Nanobody substitutions against a Pseudomonas HTH LytTR-type domain-containing protein

Target sequence: MKASEELHADYIQSTYRRKVVRVLIEDISHFKAEQKYVVVYHDGGELLLNTPLIEIECIYADRVVRAHRNALVMHERLQSFRHPNEYRGVLAAVHVAGQAEPIDVSRRYTPSVRKAVEQAIAKRAQAGETP

Starting nanobody binder, numbered sequentially along its chain: QVQLQESGGGLVQAGGSLRLSCAASGGTISSFPFGWFRQAPGKEREFVAASFRNGGRTYYADSVRGRFTISRDNAKNTVYLEMNSLKPEDTAVYYCAAVQDSSGGSDDNDYKRFWGQGTQVTVSS

Predicted complex (target, then binder):
Amino acid sequence: MKASEELHADYIQSTYRRKVVRVLIEDISHFKAEQKYVVVYHDGGELLLNTPLIEIECIYADRVVRAHRNALVMHERLQSFRHPNEYRGVLAAVHVAGQAEPIDVSRRYTPSVRKAVEQAIAKRAQAGETP
Amino acid sequence: QVQLQESGGGLVQAGGSLRLSCAASGGTISSFPFGWFRQAPGKEREFVAASFRNGGRTYYADSVRGRFTISRDNAKNTVYLEMNSLKPEDTAVYYCAAVQDSSGGSDDNDYKRFWGQGTQVTVSS
Repeated sequence: MKASEELHADYIQSTYRRKVVRVLIEDISHFKAEQKYVVVYHDGGELLLNTPLIEIECIYADRVVRAHRNALVMHERLQSFRHPNEYRGVLAAVHVAGQAEPIDVSRRYTPSVRKAVEQAIAKRAQAGETP
Repeated sequence: QVQLQESGGGLVQAGGSLRLSCAASGGTISSFPFGWFRQAPGKEREFVAASFRNGGRTYYADSVRGRFTISRDNAKNTVYLEMNSLKPEDTAVYYCAAVQDSSGGSDDNDYKRFWGQGTQVTVSS
């Protein structure tokens, strides 16, 4: 499947074992760039994309925050920010709904991720939801 | 820092055409992916079209494919959205966005997405 066919407004699709697998955007937690592919992490598992991470970031610019050079996180999945501990060598991270382990946040992206977490919490409060 | 300014919006009858412009400053458009987004009243902002670096891929939302064309003019440092066969459903505020490569050498930027202020497009029936 060509990269231009993978990304849609409400779903992402790719070819797996010669059939099209489609995942709703609402079921996606995050994206990680690997050597040749981007991995989409979602509630049902993983999907591989041919679309480069920066193109995903551009198309879903309202929906994602960059946490690391190789990682994007869905705004709707942001739960909380973990502060770094330089003495213990612990990087900043973000807790993400649907994932047991937090996602590391590089120093460069820490201010933007913190802001995105605050905005996600505020948006849920405006909609009458609480974490 | 990159700044984006949209222009070219207005009132047009259904079936008509408009061309939107997104003028960039503080950076060269050849270096960045660009996108057009729109927000209709009472709806979430949605993706419309994207152009990746010169010679790269273009993307279109299914609702606009075949009617809208994104393009670049490097000499004017400007990205365009040519909108044909306009429908009342295309009525929205249209925003230009750019994504700068976050692996660059600048120490000051920890988040490199840029949005314009928007331009209104109204399509009457």

Every structure and binding outcome described here is a computational prediction, not a measurement.

1. Problem: What does Arg113Asp in the binder's CDR3 do to the starting design, our first baseline? Solution: It is expected to hurt badly. Arg113 forms a salt bridge with target Glu57 and hydrogen bonds to the target backbone at Ala61 and Val64. The variant cannot be placed reliably on the target, plausibly because aspartate cannot donate those bonds and would repel Glu57.

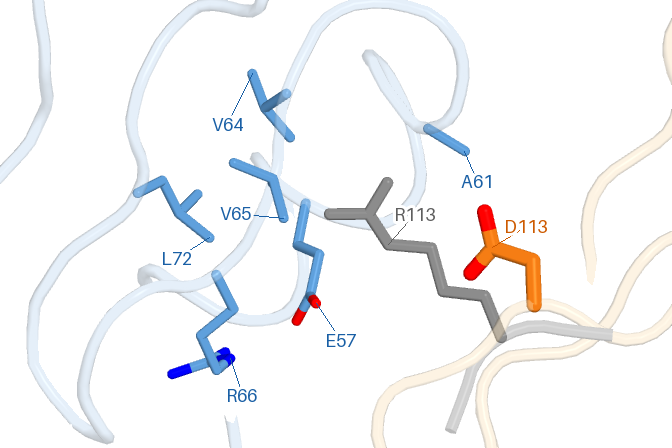
Arg113Asp, with the old side chain in gray, the new in orange, and target residues including Glu57, Ala61 and Val64 in blue. These views use one predicted model apiece and draw its polar contacts as dashes; the text follows the consensus of the predictions, so the two can differ.

2. Problem: How does Phe52Tyr in CDR2 fare alongside Asp110Lys and Arg113Ile in CDR3? Solution: Together they are expected to hurt greatly. In the baseline, Phe52 lies against target Glu55, Cys58 and Ile59, Asp110 grazes target Arg108, and Arg113 makes polar bonds that isoleucine cannot. No dependable binding arrangement emerges, and this variant alone cannot apportion the blame.

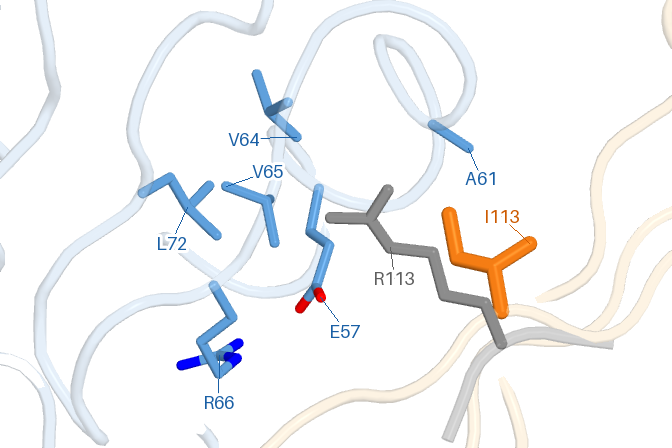
Arg113Ile near target Glu57, Ala61 and Val64, with the variant overlaid on the baseline's pose.

3. Problem: What about Arg113Ile alone? Solution: This is expected to hurt. Isoleucine rests against target Ala61 but loses the salt bridge and both backbone hydrogen bonds. Binder Phe37 also leaves target Ile59, while binder Asp110 meets target Tyr109. Nonpolar contact seems a poor replacement for arginine's polar bonds.

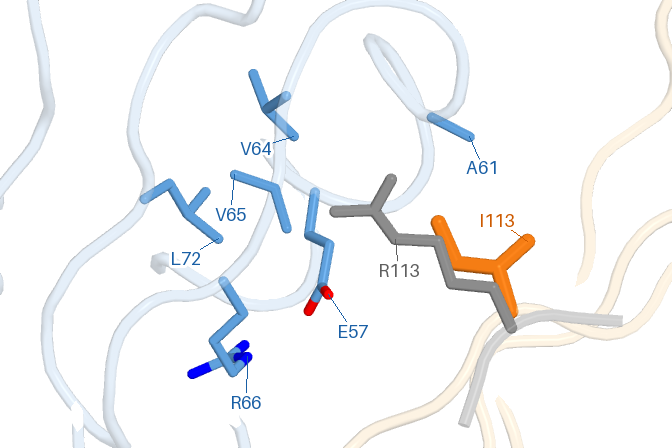
Arg113Ile beside target Glu57, Ala61 and Val64.

4. Problem: What follows from Ser102Leu in CDR3? Solution: Little change is expected. Neither side chain touches the target consistently, which may explain the indifference. Some contacts elsewhere lapse, including the hydrogen bond from binder Tyr59 to the backbone of target Ala3, without evident cost. Serine stays.

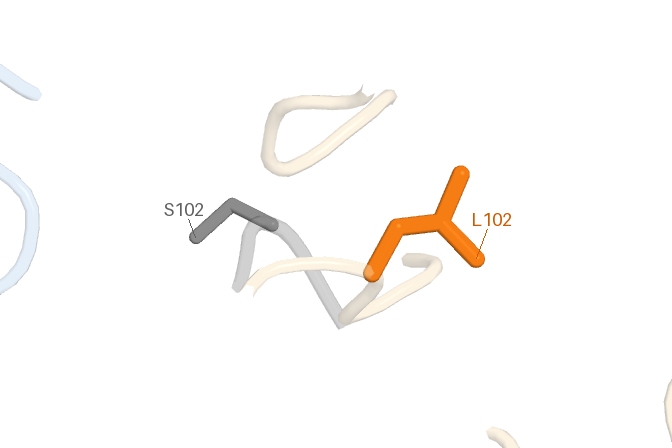
Ser102Leu, with the baseline overlaid on the new pose and no target residue close enough to draw.

5. Problem: How does Phe52Leu in CDR2 compare with the baseline? Solution: It is expected neither to help nor to hurt. Leucine covers the same helical target residues, Glu55, Cys58 and Ile59, suggesting that the aromatic ring is dispensable. Binder Tyr59 trades its hydrogen bond to target Glu55 for contact with Leu7. The substitution is not kept.

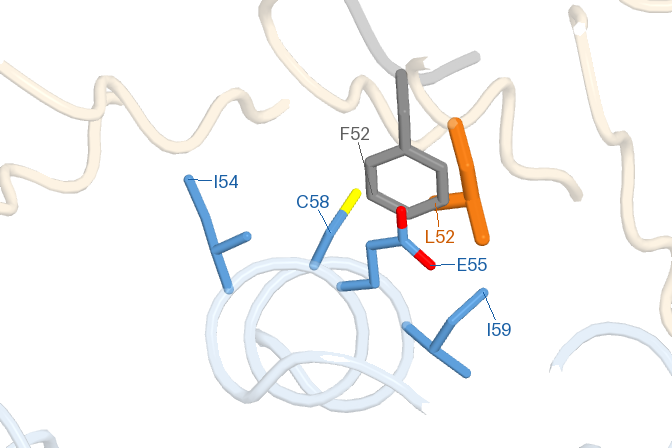
Phe52Leu with target Ile54, Glu55, Cys58 and Ile59.

6. Problem: What is the effect of Tyr59Gly in CDR2? Solution: It is expected to hurt severely. The tyrosine spans target Ala3, Ser4 and Ile59 and hydrogen bonds to Glu55 and the Ala3 backbone. Glycine has no side chain for either job, which probably explains why the prediction finds no convincing complex.

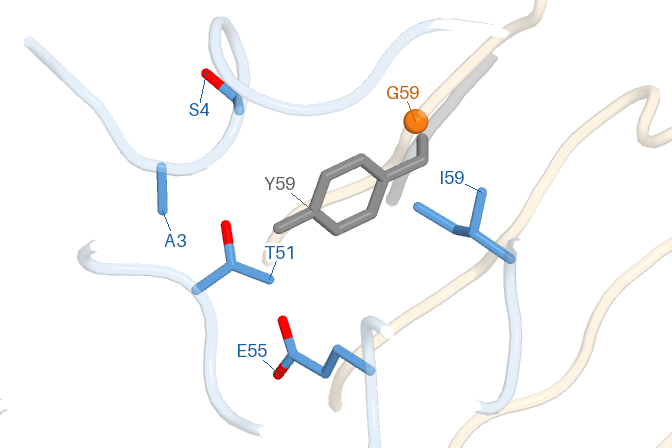
Tyr59Gly among target Ala3, Ser4, Thr51, Glu55 and Ile59.

7. Problem: What does Ser102Ala do in CDR3? Solution: Predicted binding stays about level. Serine has no stable target partner, and alanine only brushes target Tyr109, so the hydroxyl appears to matter little. The starting design remains the baseline.

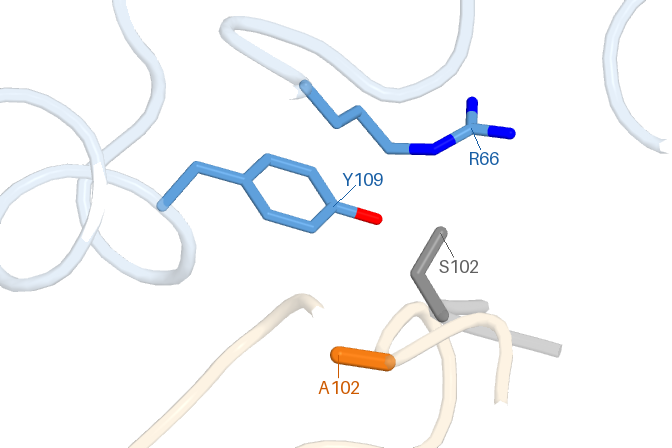
Ser102Ala near target Arg66 and Tyr109.

8. Problem: How does Asp101Glu in CDR3 fare? Solution: It is expected to help, and it enters the baseline. Both acids merely skim target Ile54, so direct contact does not explain the gain. Elsewhere, binder Tyr111 gains contact with target Arg69 and a backbone hydrogen bond to target Tyr109, while binder Tyr59 reaches target Leu7. The longer side chain may let CDR3 settle differently.

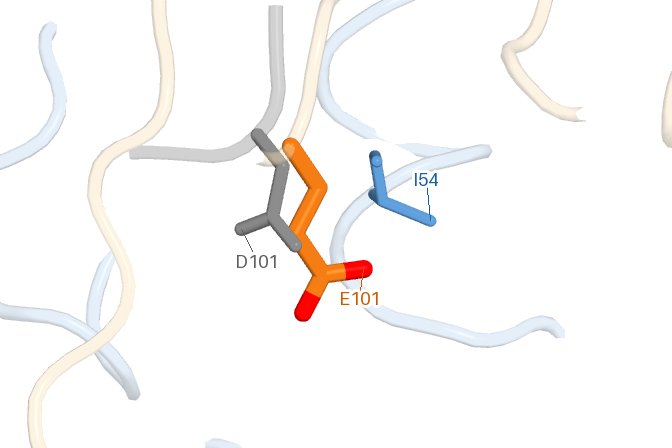
Asp101Glu beside target Ile54.

9. Problem: What happens with Phe52Tyr alone on this baseline? Solution: The added hydroxyl is expected to hurt greatly. Tyrosine keeps target Glu55 and Ile59 but loses Cys58. In the binder's framework, Arg45 loses its salt bridge to target Asp62, and Phe37 gains contact with target Ala61 and Asp62. The longer, more polar side chain may fit poorly against the helix and shift the binder.

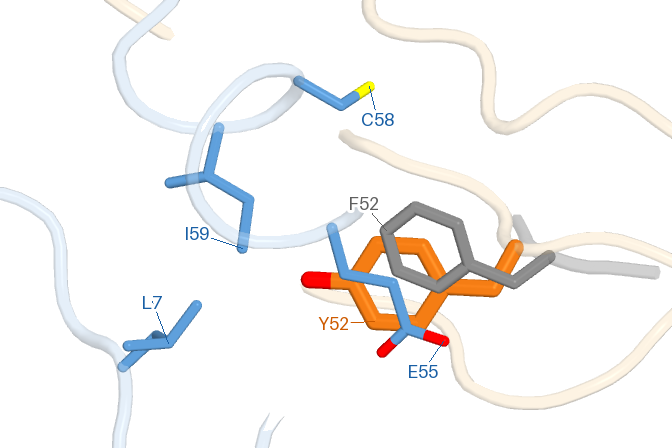
Phe52Tyr with target Leu7, Glu55, Cys58 and Ile59.

10. Problem: What comes of combining Phe52Gly in CDR2 with Asn109Gly and Arg113Lys in CDR3? Solution: The set is expected to help, and all three are carried forward. Gly52 gives up most of phenylalanine's contact, but binder Ala50 now meets target Ile59, while binder Pro33 and the Arg53 backbone engage target Glu55. Removing bulk may let these neighbours approach the helix. Gly109 makes a backbone hydrogen bond to target Tyr109, which asparagine only grazed. Lys113 loses the salt bridge to target Glu57 but still bonds to the Ala61 and Val64 backbone. No single substitution can be credited.

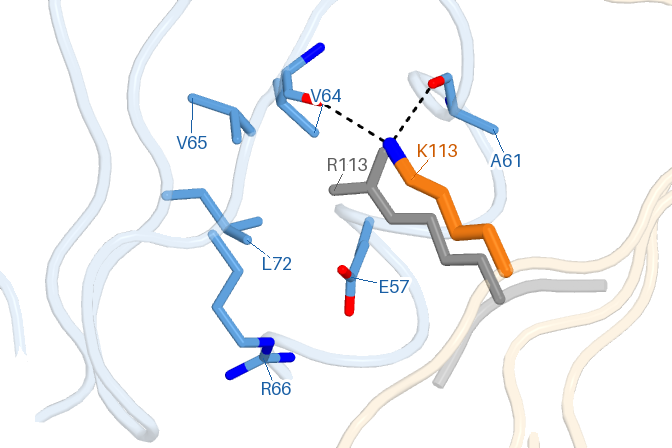
Arg113Lys beside target Glu57, Ala61 and Val64.

11. Problem: What does Pro33Val do in CDR1? Solution: Valine is expected to help and joins the baseline. It touches target Ile54, Glu55 and Cys58, just as proline did. Binder Arg53 loses its backbone bond to target Glu55, and binder Tyr59 leaves target Leu7. The contacts do not explain the gain, though a branched nonpolar side chain may fit this helical surface more snugly.

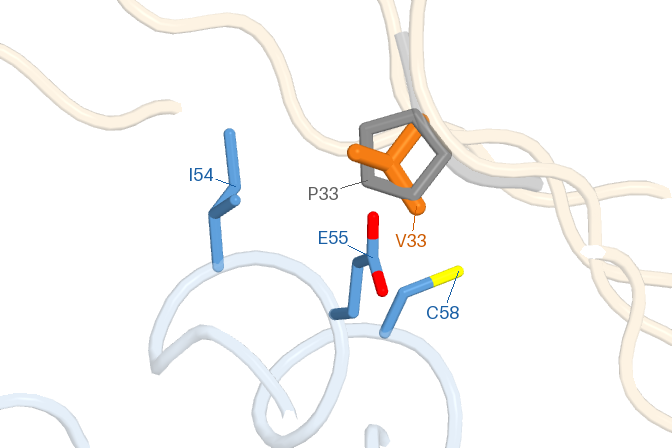
Pro33Val against target Ile54, Glu55 and Cys58.

12. Problem: How does Phe34Trp in CDR1 compare? Solution: No real difference is expected. Either ring makes only glancing contact with target Cys58, so the added bulk apparently finds nothing more to cover. Binder Ala50 loses touch with target Ile59, and phenylalanine is retained.

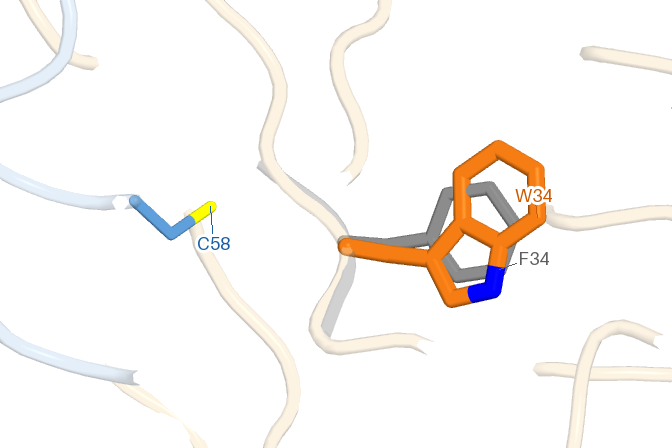
Phe34Trp near target Cys58.

13. Problem: What is the effect of Tyr111Ser in CDR3? Solution: It is expected to be roughly neutral. Tyrosine lies against target Ile54, Arg66 and Arg69 and makes a backbone hydrogen bond to Tyr109, whereas serine holds no lasting contact. Binder Glu101 settles against target Ile54, but other contacts disappear. The contacts leave this tolerance unexplained, and the baseline keeps tyrosine.

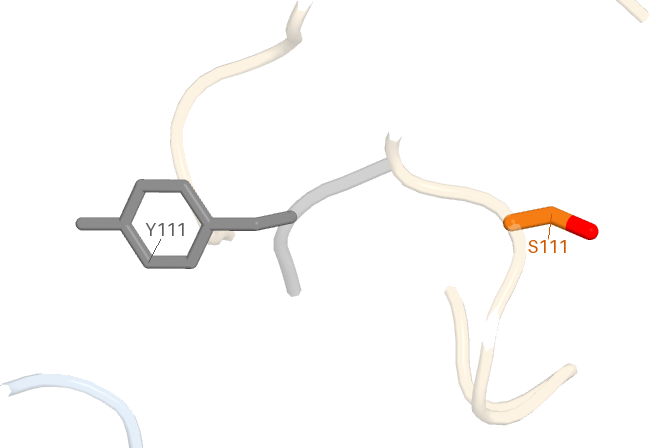
Tyr111Ser, with the baseline overlaid on the new pose and no target residue near enough to show.

14. Problem: How do Gly52Leu, Arg53Tyr and Thr58Ser fare together in CDR2? Solution: They are expected to hurt substantially. Leu52 presses on target Glu55, Tyr53 keeps arginine's contact with target Ile54, and Ser58 loses a faint touch on target Ser4. Binder Val33 leaves target Glu55, binder Ala50 leaves target Ile59, and the salt bridge from binder Arg45 to target Asp62 breaks. Crowding is possible, but leucine was tolerated in variant 5, so it cannot simply take the blame.

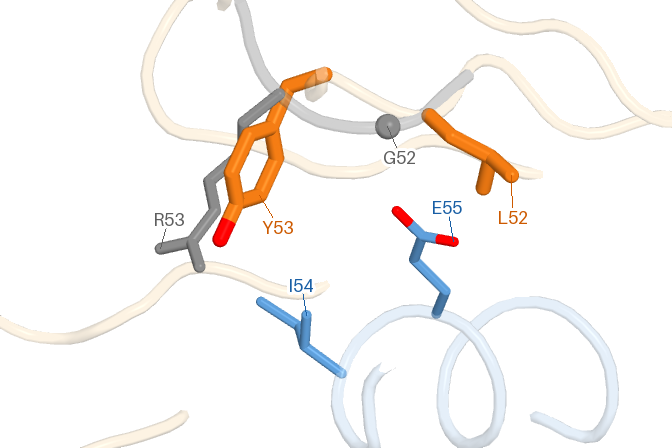
Arg53Tyr and Gly52Leu beside target Ile54 and Glu55.

15. Problem: What follows from Arg53Trp and Arg57His in CDR2 with Lys113Tyr in CDR3? Solution: This variant is expected to hurt. Trp53 still touches target Ile54. His57 keeps target Ala3 but loses Pro52 and the Glu55 salt bridge. Tyr113 hydrogen bonds to target Glu57 in place of the Ala61 backbone. Binder Phe37 and Ala50 both leave target Ile59. Removing three positive charges near an acidic helix may be costly, though the individual effects are unresolved.

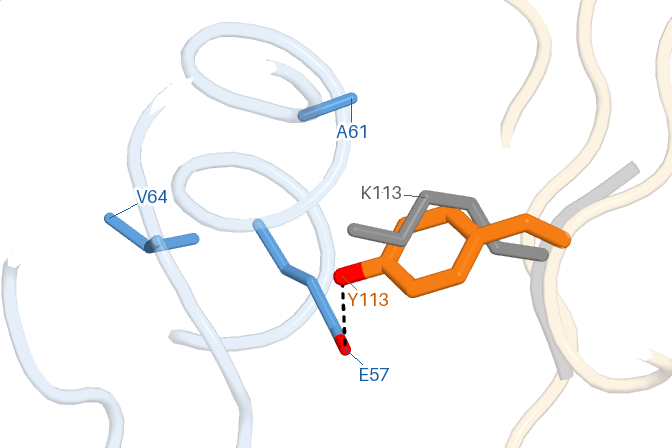
Lys113Tyr with target Glu57, Ala61 and Val64.

16. Problem: What do Gly52Asp and Tyr59His in CDR2 do alongside Gly109Arg in CDR3? Solution: Binding is expected to stay much the same, and the baseline stands. Asp52 puts a like charge near target Glu55, as Arg109 does near target Arg69. His59 preserves the hydrogen bond to target Glu55 and contact with Ile59. Binder Asp107 and Asp108 lose backbone bonds to target Arg69, while binder Asp110 gains a hydrogen bond to target Tyr109. Effects may offset one another, but the contacts do not show how.

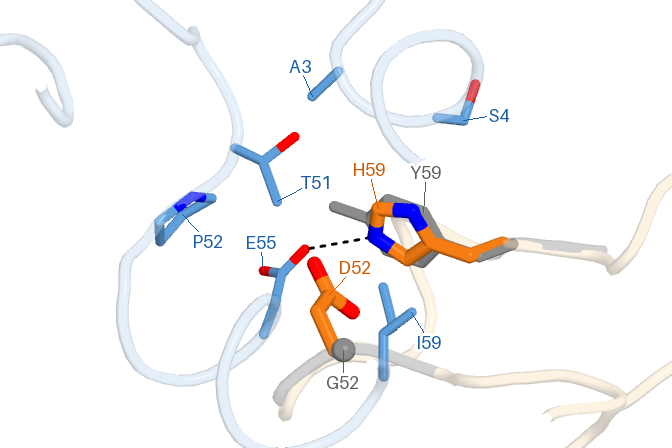
Tyr59His and Gly52Asp among target residues including Ala3, Ser4, Glu55 and Ile59.

The best design is variant 11, which carries Pro33Val, Phe52Gly, Asp101Glu, Asn109Gly and Arg113Lys and is predicted to bind far better than the start.

Final sequence: QVQLQESGGGLVQAGGSLRLSCAASGGTISSFVFGWFRQAPGKEREFVAASGRNGGRTYYADSVRGRFTISRDNAKNTVYLEMNSLKPEDTAVYYCAAVQESSGGSDDGDYKKFWGQGTQVTVSS

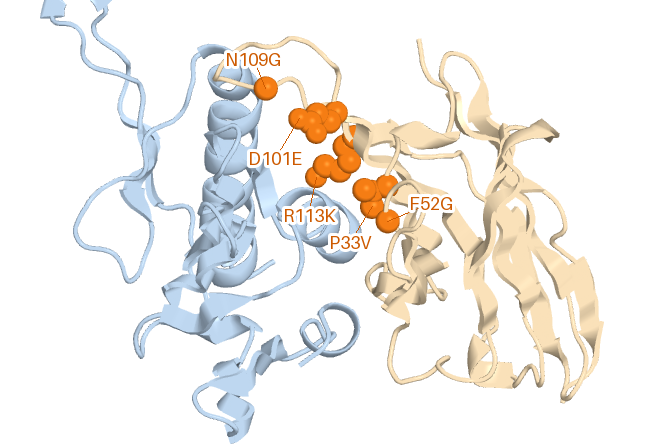
The final complex, with the target pale blue, the binder pale orange and side chains that differ from the start as orange spheres.

The predictions favor a binder that covers target Ile54, Cys58 and Ile59 with nonpolar side chains, here Val33, Phe37, Phe47, Ala50 and Val99. Around that patch, binder Arg57 and Arg45 pair with target Glu55 and Asp62, and the backbone of binder residues 107 to 111 bonds to target Arg69, Arg108 and Tyr109.

On the binder, they favor arginine or lysine at 113 to donate hydrogen bonds to the target backbone, and at 59 a ring that can hydrogen bond to target Glu55. Valine at 33 and glutamate at 101 are each favored individually, while glycines at 52 and 109 are supported only together with Lys113. Positions 34, 102 and 111 tolerate the substitutions tried.

The predictions disfavor aspartate or isoleucine at 113, glycine at 59 and tyrosine at 52, as well as combinations that add bulk at both 52 and 53 or strip positive charge from beside the target's acidic helix.